# Designing a minibinder against ribonuclease VapC

The target is ribonuclease VapC from Mobiluncus.

Target sequence: MTLVVDASVIAEVVMGTDKGILFARDLRHDRLAAPNIIVAEVTQVVRKNTLRGTIPDERARFGLENFAALNIFLFDMEDFMVEAWELRHHVTAYDAIYVVLARQLKSRLLTMDQRLVEAAPDCAFLP

Starting binder sequence: ARRRRSEVYHEAFLEYLEVSAELAERDGTSARAVFWRLEPPFRRWRRRLDRDDDVPVRDYLLA

Predicted starting complex, target first:
Amino acid sequence: MTLVVDASVIAEVVMGTDKGILFARDLRHDRLAAPNIIVAEVTQVVRKNTLRGTIPDERARFGLENFAALNIFLFDMEDFMVEAWELRHHVTAYDAIYVVLARQLKSRLLTMDQRLVEAAPDCAFLP
Amino acid sequence: ARRRRSEVYHEAFLEYLEVSAELAERDGTSARAVFWRLEPPFRRWRRRLDRDDDVPVRDYLLA
Repeated sequence: MTLVVDASVIAEVVMGTDKGILFARDLRHDRLAAPNIIVAEVTQVVRKNTLRGTIPDERARFGLENFAALNIFLFDMEDFMVEAWELRHHVTAYDAIYVVLARQLKSRLLTMDQRLVEAAPDCAFLP
Repeated sequence: ARRRRSEVYHEAFLEYLEVSAELAERDGTSARAVFWRLEPPFRRWRRRLDRDDDVPVRDYLLA
């Protein structure tokens, strides 16, 4: 089975927050997938936490090392552009790419964004 | 069947998260606190894996 994951979930997981640790159950039995923008998005979340002083540098490096070690199948996004644009009245293009990927894979999208769940309840969920 | 090194890392990291939650519940403490307490033994396991040593990560985490 395949599960699409977004940056909100993966950033919590790799930084070892209380919320992120609880996602281990949701991640264990599925093959993970994401659009390749997740690389930049997770890096940006970790960067922001470092600059705010929320995590020390060594914990940030550890988190990014573990992100790189996760088996997440990364999809190029050019095949999704028109379908993602069609969602323009409901979600941002960034969120739409995740939704389109999940629909194309006939999988669910794990996210921490309740607004995304409300916008795409056919595939998006928050446990 | 033969396991790839990346698959071993992936499964071990998920195990690390699960052990962190298990010990946090047992000890009445936060999972975040346990996760960071377990970081040194997880790194030791990772260094041994780099030497192609197939030791279960739980042995390091629960030692």

All structures and outcomes here are computational predictions, and none has been tested by experiment.

## Round 1: Glu15→Ser/Tyr16→Ile/Arg43→Phe

In the starting binder, Glu15→Ser/Tyr16→Ile/Arg43→Phe is predicted to impair binding severely. Originally, Glu15 and Arg43 form salt bridges with target Arg28 and Glu65, respectively, while Tyr16 and Arg43 lie against target Phe62. The variant cannot be placed reliably on the target. Losing both charge pairs is a plausible cause, but no single replacement can be blamed. The starting design remains the running best.

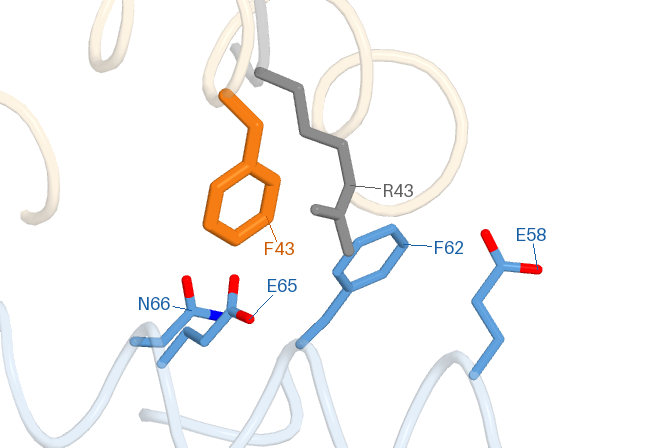
Arg43→Phe beside target Phe62 and Glu65, with the old side chain gray, the new one orange and target residues blue. Dashes in these pictures mark polar contacts in a single prediction; the text counts only contacts that most of the models share.

## Round 2: His10→Arg

His10→Arg is predicted to be tolerated, with little change either way. Histidine touches target Asn71 and hydrogen-bonds to its backbone. The longer arginine instead bonds to the backbone of target Leu27 and Asp30 and rests on Leu70. One set of contacts appears to offset the other, and the replacement is not kept.

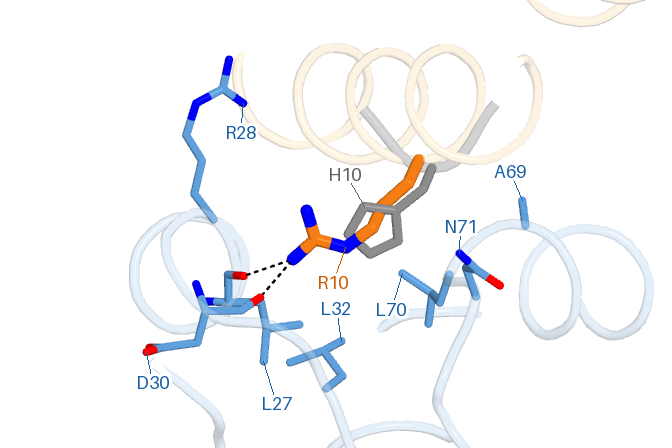
His10→Arg among target Leu27, Asp30, Leu70 and Asn71.

## Round 3: Glu7→Arg

The charge reversal Glu7→Arg is predicted to be harmless but brings no gain. Glutamate only grazes target Asn71, and arginine only grazes target Asp30 and Asn71, so the position is probably too peripheral for its charge to matter. The starting design stays.

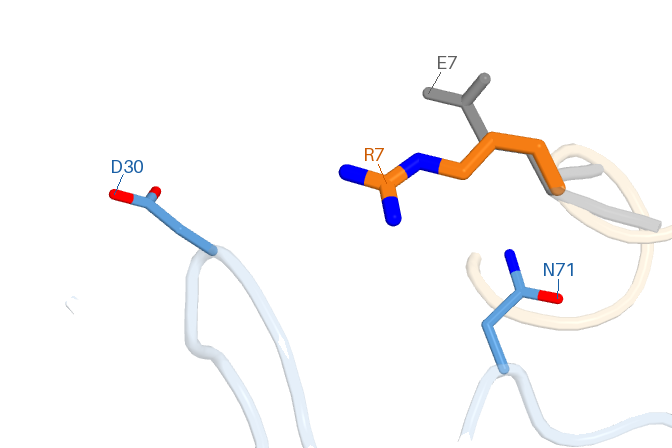
Glu7→Arg near target Asp30 and Asn71.

## Round 4: His10→Arg/Ala31→Pro

The pair His10→Arg/Ala31→Pro is predicted to improve binding and becomes the running best. Arg10 exchanges histidine's contacts with target Asn71 for hydrogen bonds to the backbone of target Leu27, Arg28 and Asp30, and touches Ala69. At the start of the binder's second helix, Pro31 keeps alanine's contact with target Ile21. Having no amide hydrogen, it rests against target Asp18 where alanine made a backbone hydrogen bond.

Since Arg10 alone changes little, the gain points to proline, alone or together with arginine. Its rigid ring may steady the first turn of the helix.

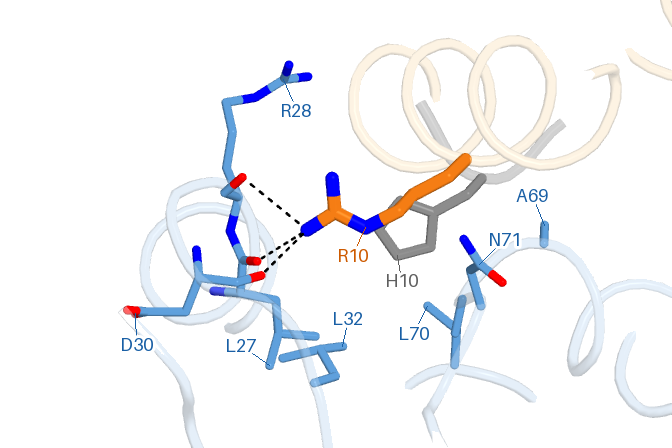
His10→Arg with target Leu27, Arg28, Asp30 and Ala69.

## Round 5: Arg10→Gln/Phe13→Ala

Arg10→Gln/Phe13→Ala is predicted to be very damaging. Glutamine gives up arginine's hydrogen bonds and bonds to the backbone of target Leu70 instead. The Phe13 ring covers target Val13, Asn66, Ala69 and Leu70, whereas alanine scarcely reaches Ala69. Uncovering this largely nonpolar patch is probably costly, although this round cannot separate the replacements. Both are discarded.

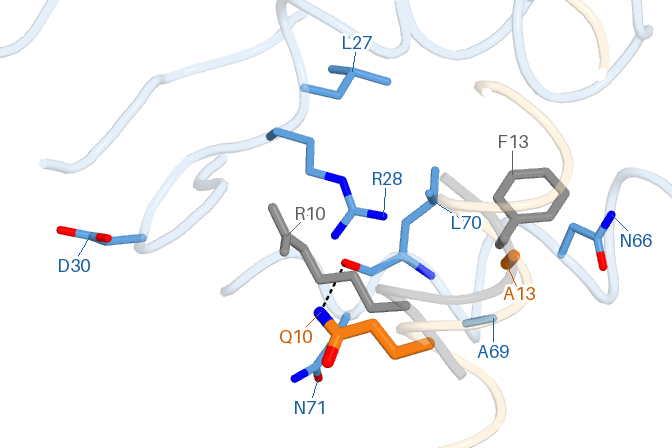
Arg10→Gln/Phe13→Ala facing target Leu27, Asp30, Asn66, Ala69 and Leu70.

## Round 6: Leu17→Ala/Ser30→Asn

Combining the replacements Leu17→Ala/Ser30→Asn is predicted to be harmful. Leu17 fits against target Ile21 and Ala24, which the short alanine hardly touches. Binder loop position 30 only brushes target Asp18, as either serine or asparagine. Lost hydrophobic packing is therefore the likelier cause, though it is not tested alone. Neither replacement is kept.

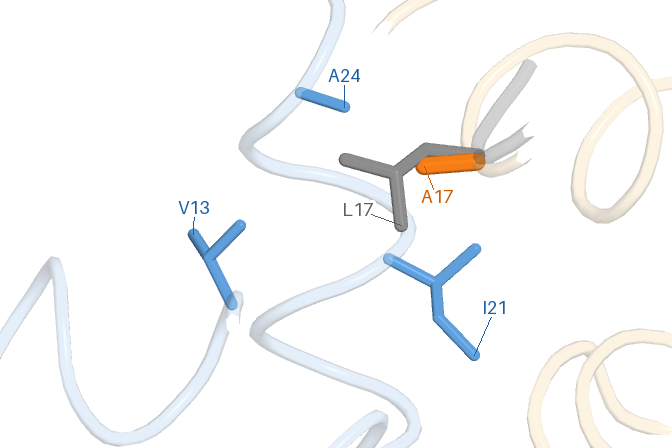
Leu17→Ala opposite target Val13, Ile21 and Ala24.

## Round 7: Leu14→Phe

Leu14→Phe is predicted to be advantageous and joins the running best. Leucine contacts target Arg28, while phenylalanine also reaches target Ala24, Leu27 and Leu70. The broader ring seems to fill a hydrophobic space between two target helices more completely.

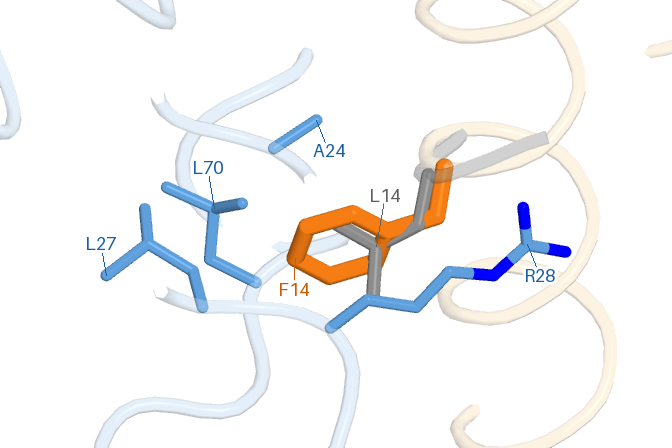
Leu14→Phe among target Ala24, Leu27, Arg28 and Leu70.

## Round 8: Phe13→Ala

On its own, Phe13→Ala is predicted to impair binding greatly. Close packing against target Asn66, Ala69 and Leu70 dwindles to glancing contact, and binder Tyr9 also loses its hold on target Asn66 and Ala69. The ring appears to anchor this stretch of the first helix, a role that neighboring Phe14 does not take over. Phe13 stays.

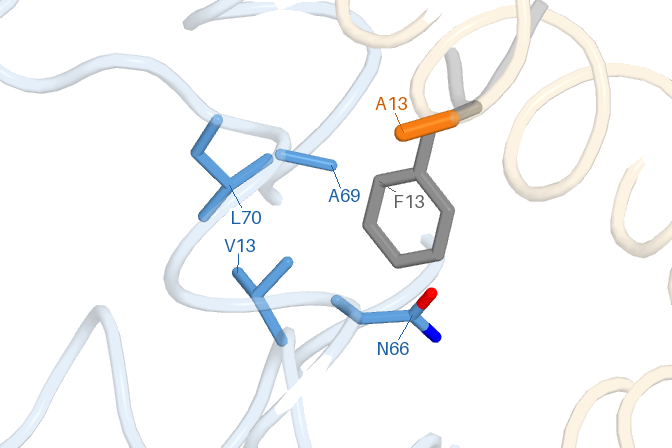
Phe13→Ala beside target Val13, Asn66, Ala69 and Leu70.

## Round 9: Ser6→Gln

With Ser6→Gln, binding is predicted to remain about the same. The serine's backbone hydrogen-bonds to target Asn71. Glutamine leans on that residue and bonds to the backbone of target Ala68. This looks like an even trade at the edge of the interface, and Ser6 is retained.

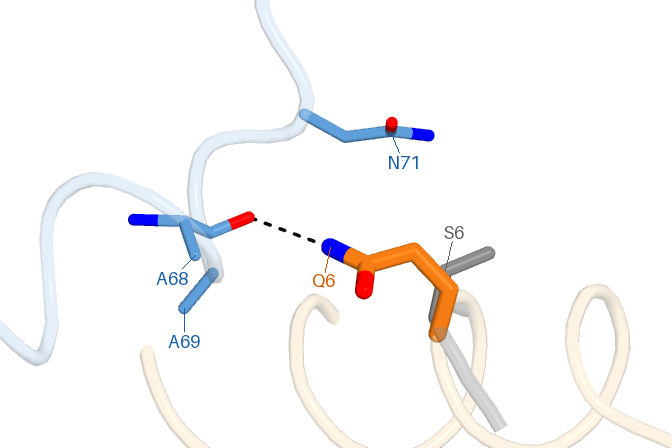
Ser6→Gln near target Ala68, Ala69 and Asn71.

## Round 10: Glu11→Arg/Glu39→Gln

Glu11→Arg/Glu39→Gln is predicted to be damaging. Glu11 forms a salt bridge with target Arg28, whereas Arg11 finds no lasting partner. Gln39 preserves glutamate's contact with target Phe62 and adds a hydrogen bond to target Glu58, which also pairs with binder Arg43. Reversing the charge near target Arg28 may outweigh these additions, but the effects are not separated. The running best is unchanged.

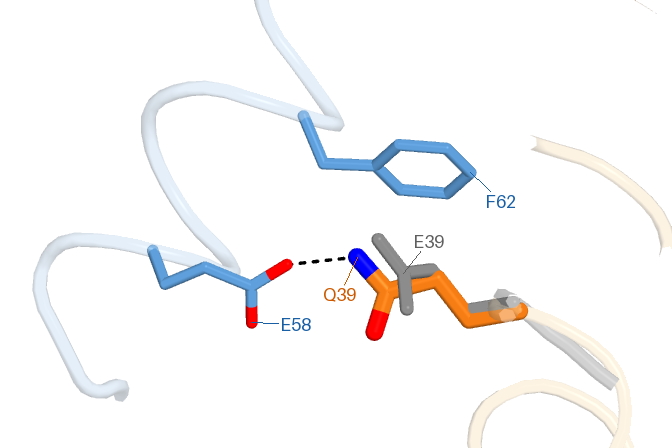
Glu39→Gln with target Glu58 and Phe62.

## Round 11: Pro31→His

The replacement Pro31→His is predicted to be very harmful. Histidine keeps proline's contacts with target Asp18 and Ile21, adds Leu22 and restores the backbone hydrogen bond to Asp18. These contacts do not explain the result. Proline's rigidity or compact shape may matter more than added contact, and Pro31 is kept.

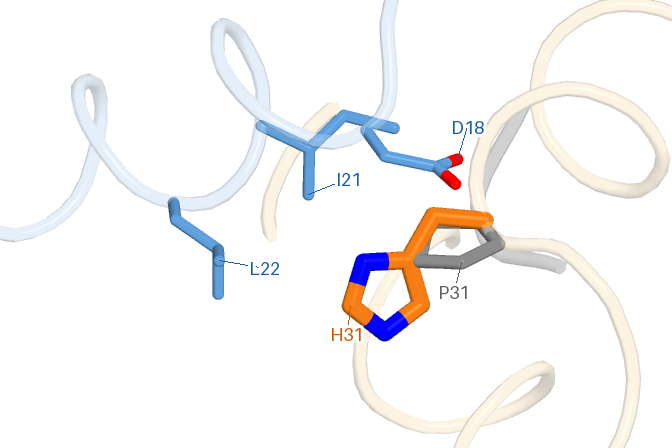
Pro31→His beside target Asp18, Ile21 and Leu22.

## Round 12: Arg10→His

The reversion Arg10→His is predicted to be tolerated, without a gain. Histidine leaves the backbone of target Leu27, Arg28 and Asp30 and bonds again to that of Asn71. As in round 2, the two residues seem interchangeable, which supports proline as the source of the gain in round 4. Arg10 remains.

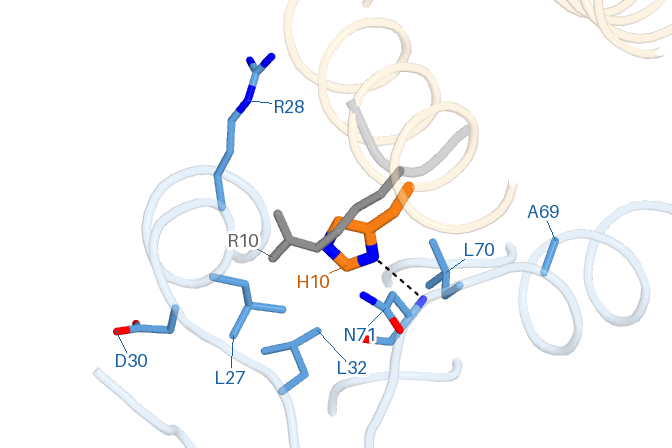
Arg10→His among target Leu27, Arg28, Asp30 and Asn71.

## Round 13: Arg46→Ser

Arg46→Ser is predicted to impair binding. Arginine lies against target Phe62, forms a salt bridge with Glu65 and hydrogen-bonds to Asn66. Serine maintains none of these contacts, and binder Arg43 also loses its bridge to target Glu65. Both reach and positive charge probably count here, and Arg46 stays.

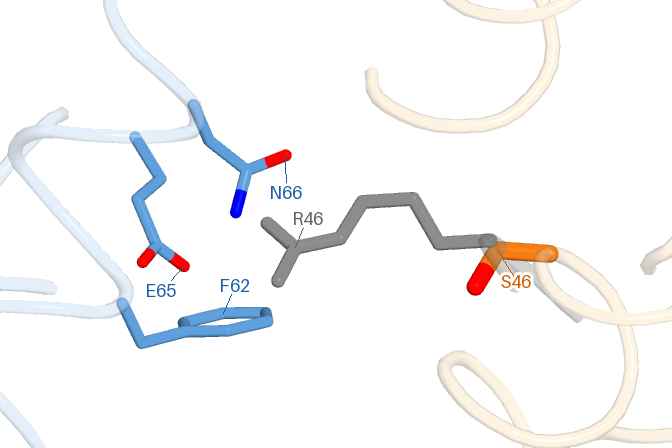
Arg46→Ser facing target Phe62, Glu65 and Asn66.

## Round 14: Arg32→Glu

Reversing a charge through Arg32→Glu is predicted to be helpful, giving a new running best. The backbone hydrogen bond to target Asp18 persists, and glutamate adds packing against target Gly16 and Thr17. Binder Phe35 and Trp36 also gain contact with target Met15. A closer fit around this target loop apparently outweighs having a negative charge near Asp18.

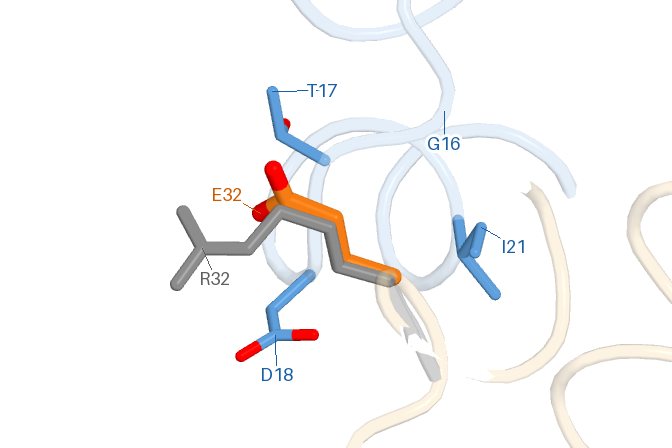
Arg32→Glu beside target Gly16, Thr17, Asp18 and Ile21.

## Round 15: Glu39→Ala

Glu39→Ala is predicted to be harmless, leaving binding much as it is. Alanine still touches target Phe62, suggesting that this contact needs only the part of the side chain nearest the backbone. The running best keeps Glu39.

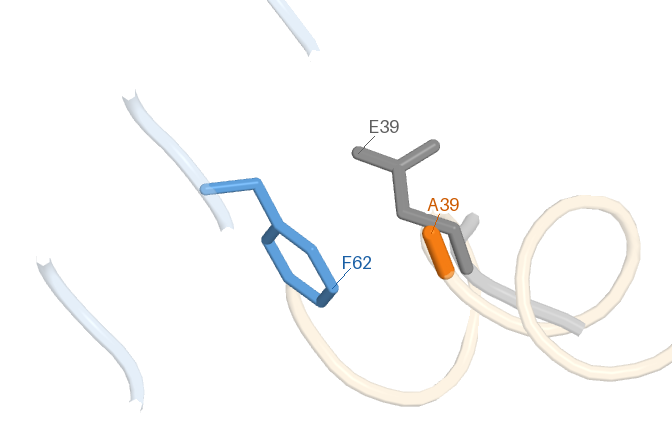
Glu39→Ala next to target Phe62.

## Round 16: Arg4→Thr/Trp36→Tyr/Tyr60→Val

The triple replacement Arg4→Thr/Trp36→Tyr/Tyr60→Val is predicted to improve binding, and all three are carried forward. Tyr36 retains tryptophan's hydrogen bond to the backbone of target Met15 and its contact with Arg59, but loses packing against Met15 and Phe62. Binder positions 4 and 60 have no persistent target contact before or after. Elsewhere, binder Glu18 gains a salt bridge with target Arg25. The contacts do not clearly explain the gain, and no one replacement can be credited.

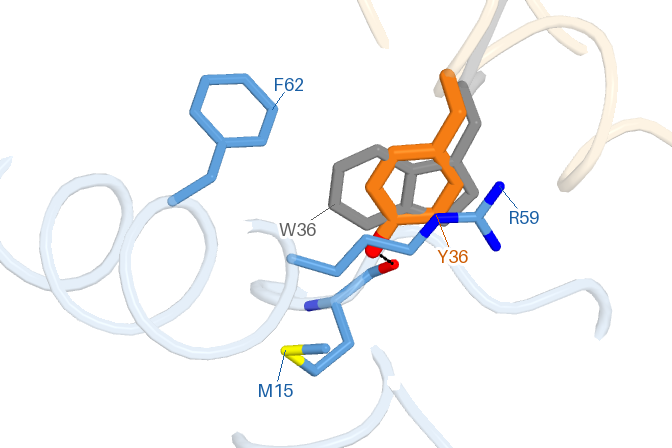
Trp36→Tyr among target Met15, Arg59 and Phe62.

## Round 17: Glu18→Tyr/Tyr36→Phe

Glu18→Tyr/Tyr36→Phe is predicted to be harmful. Tyr18 rests on target Arg28 in place of glutamate's salt bridge with Arg25. Phe36 lies against target Met15, Arg59 and Phe62 but lacks the hydroxyl to bond with the Met15 backbone. Each replacement trades a polar interaction for packing, and either or both could be responsible. Neither is kept.

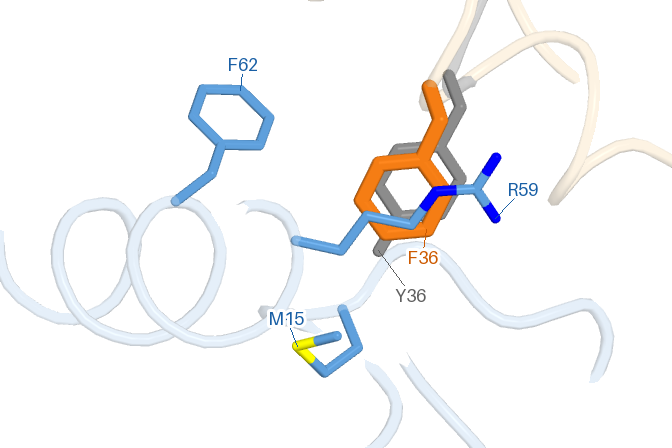
Tyr36→Phe with target Met15, Arg59 and Phe62.

## What the target wants from a binder

The overall best is the design from round 16, which is predicted to bind far better than the start. It carries Arg4→Thr/His10→Arg/Leu14→Phe/Ala31→Pro/Arg32→Glu/Trp36→Tyr/Tyr60→Val, and its interface is modelled with confidence.

Final binder sequence: ARRTRSEVYREAFFEYLEVSAELAERDGTSPEAVFYRLEPPFRRWRRRLDRDDDVPVRDVLLA

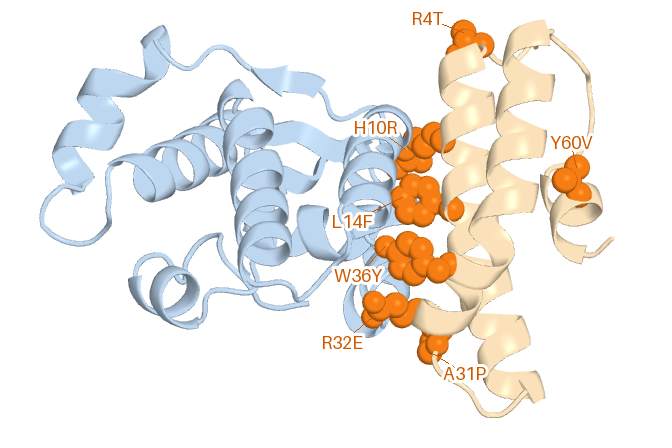
The final complex, with the target pale blue, the binder pale orange and side chains that differ from the start as orange spheres.

On the binder's first helix, the predictions favor large hydrophobic side chains. Phe13 covers target Asn66, Ala69 and Leu70, and Phe14 spans target Ala24, Leu27 and Leu70. Combined replacements also suggest keeping Leu17 against target Ile21, and glutamates at binder positions 11, 15 and 18 near target Arg25 and Arg28.

On the second helix, they favor Pro31 and Glu32 near target residues 16 to 21, the long, positive Arg46 opposite target Glu65, and possibly an aromatic hydrogen-bond donor at position 36 for the backbone of target Met15. Binder Tyr16, Phe35, Glu39, Phe42 and Arg43 surround target Phe62.

Binder positions 6, 7, 10 and 39 tolerate the single replacements tried. The predictions argue against shrinking Phe13 or Arg46, against histidine at position 31 and, less certainly, against shortening Leu17 or giving up salt bridges to the target's arginines.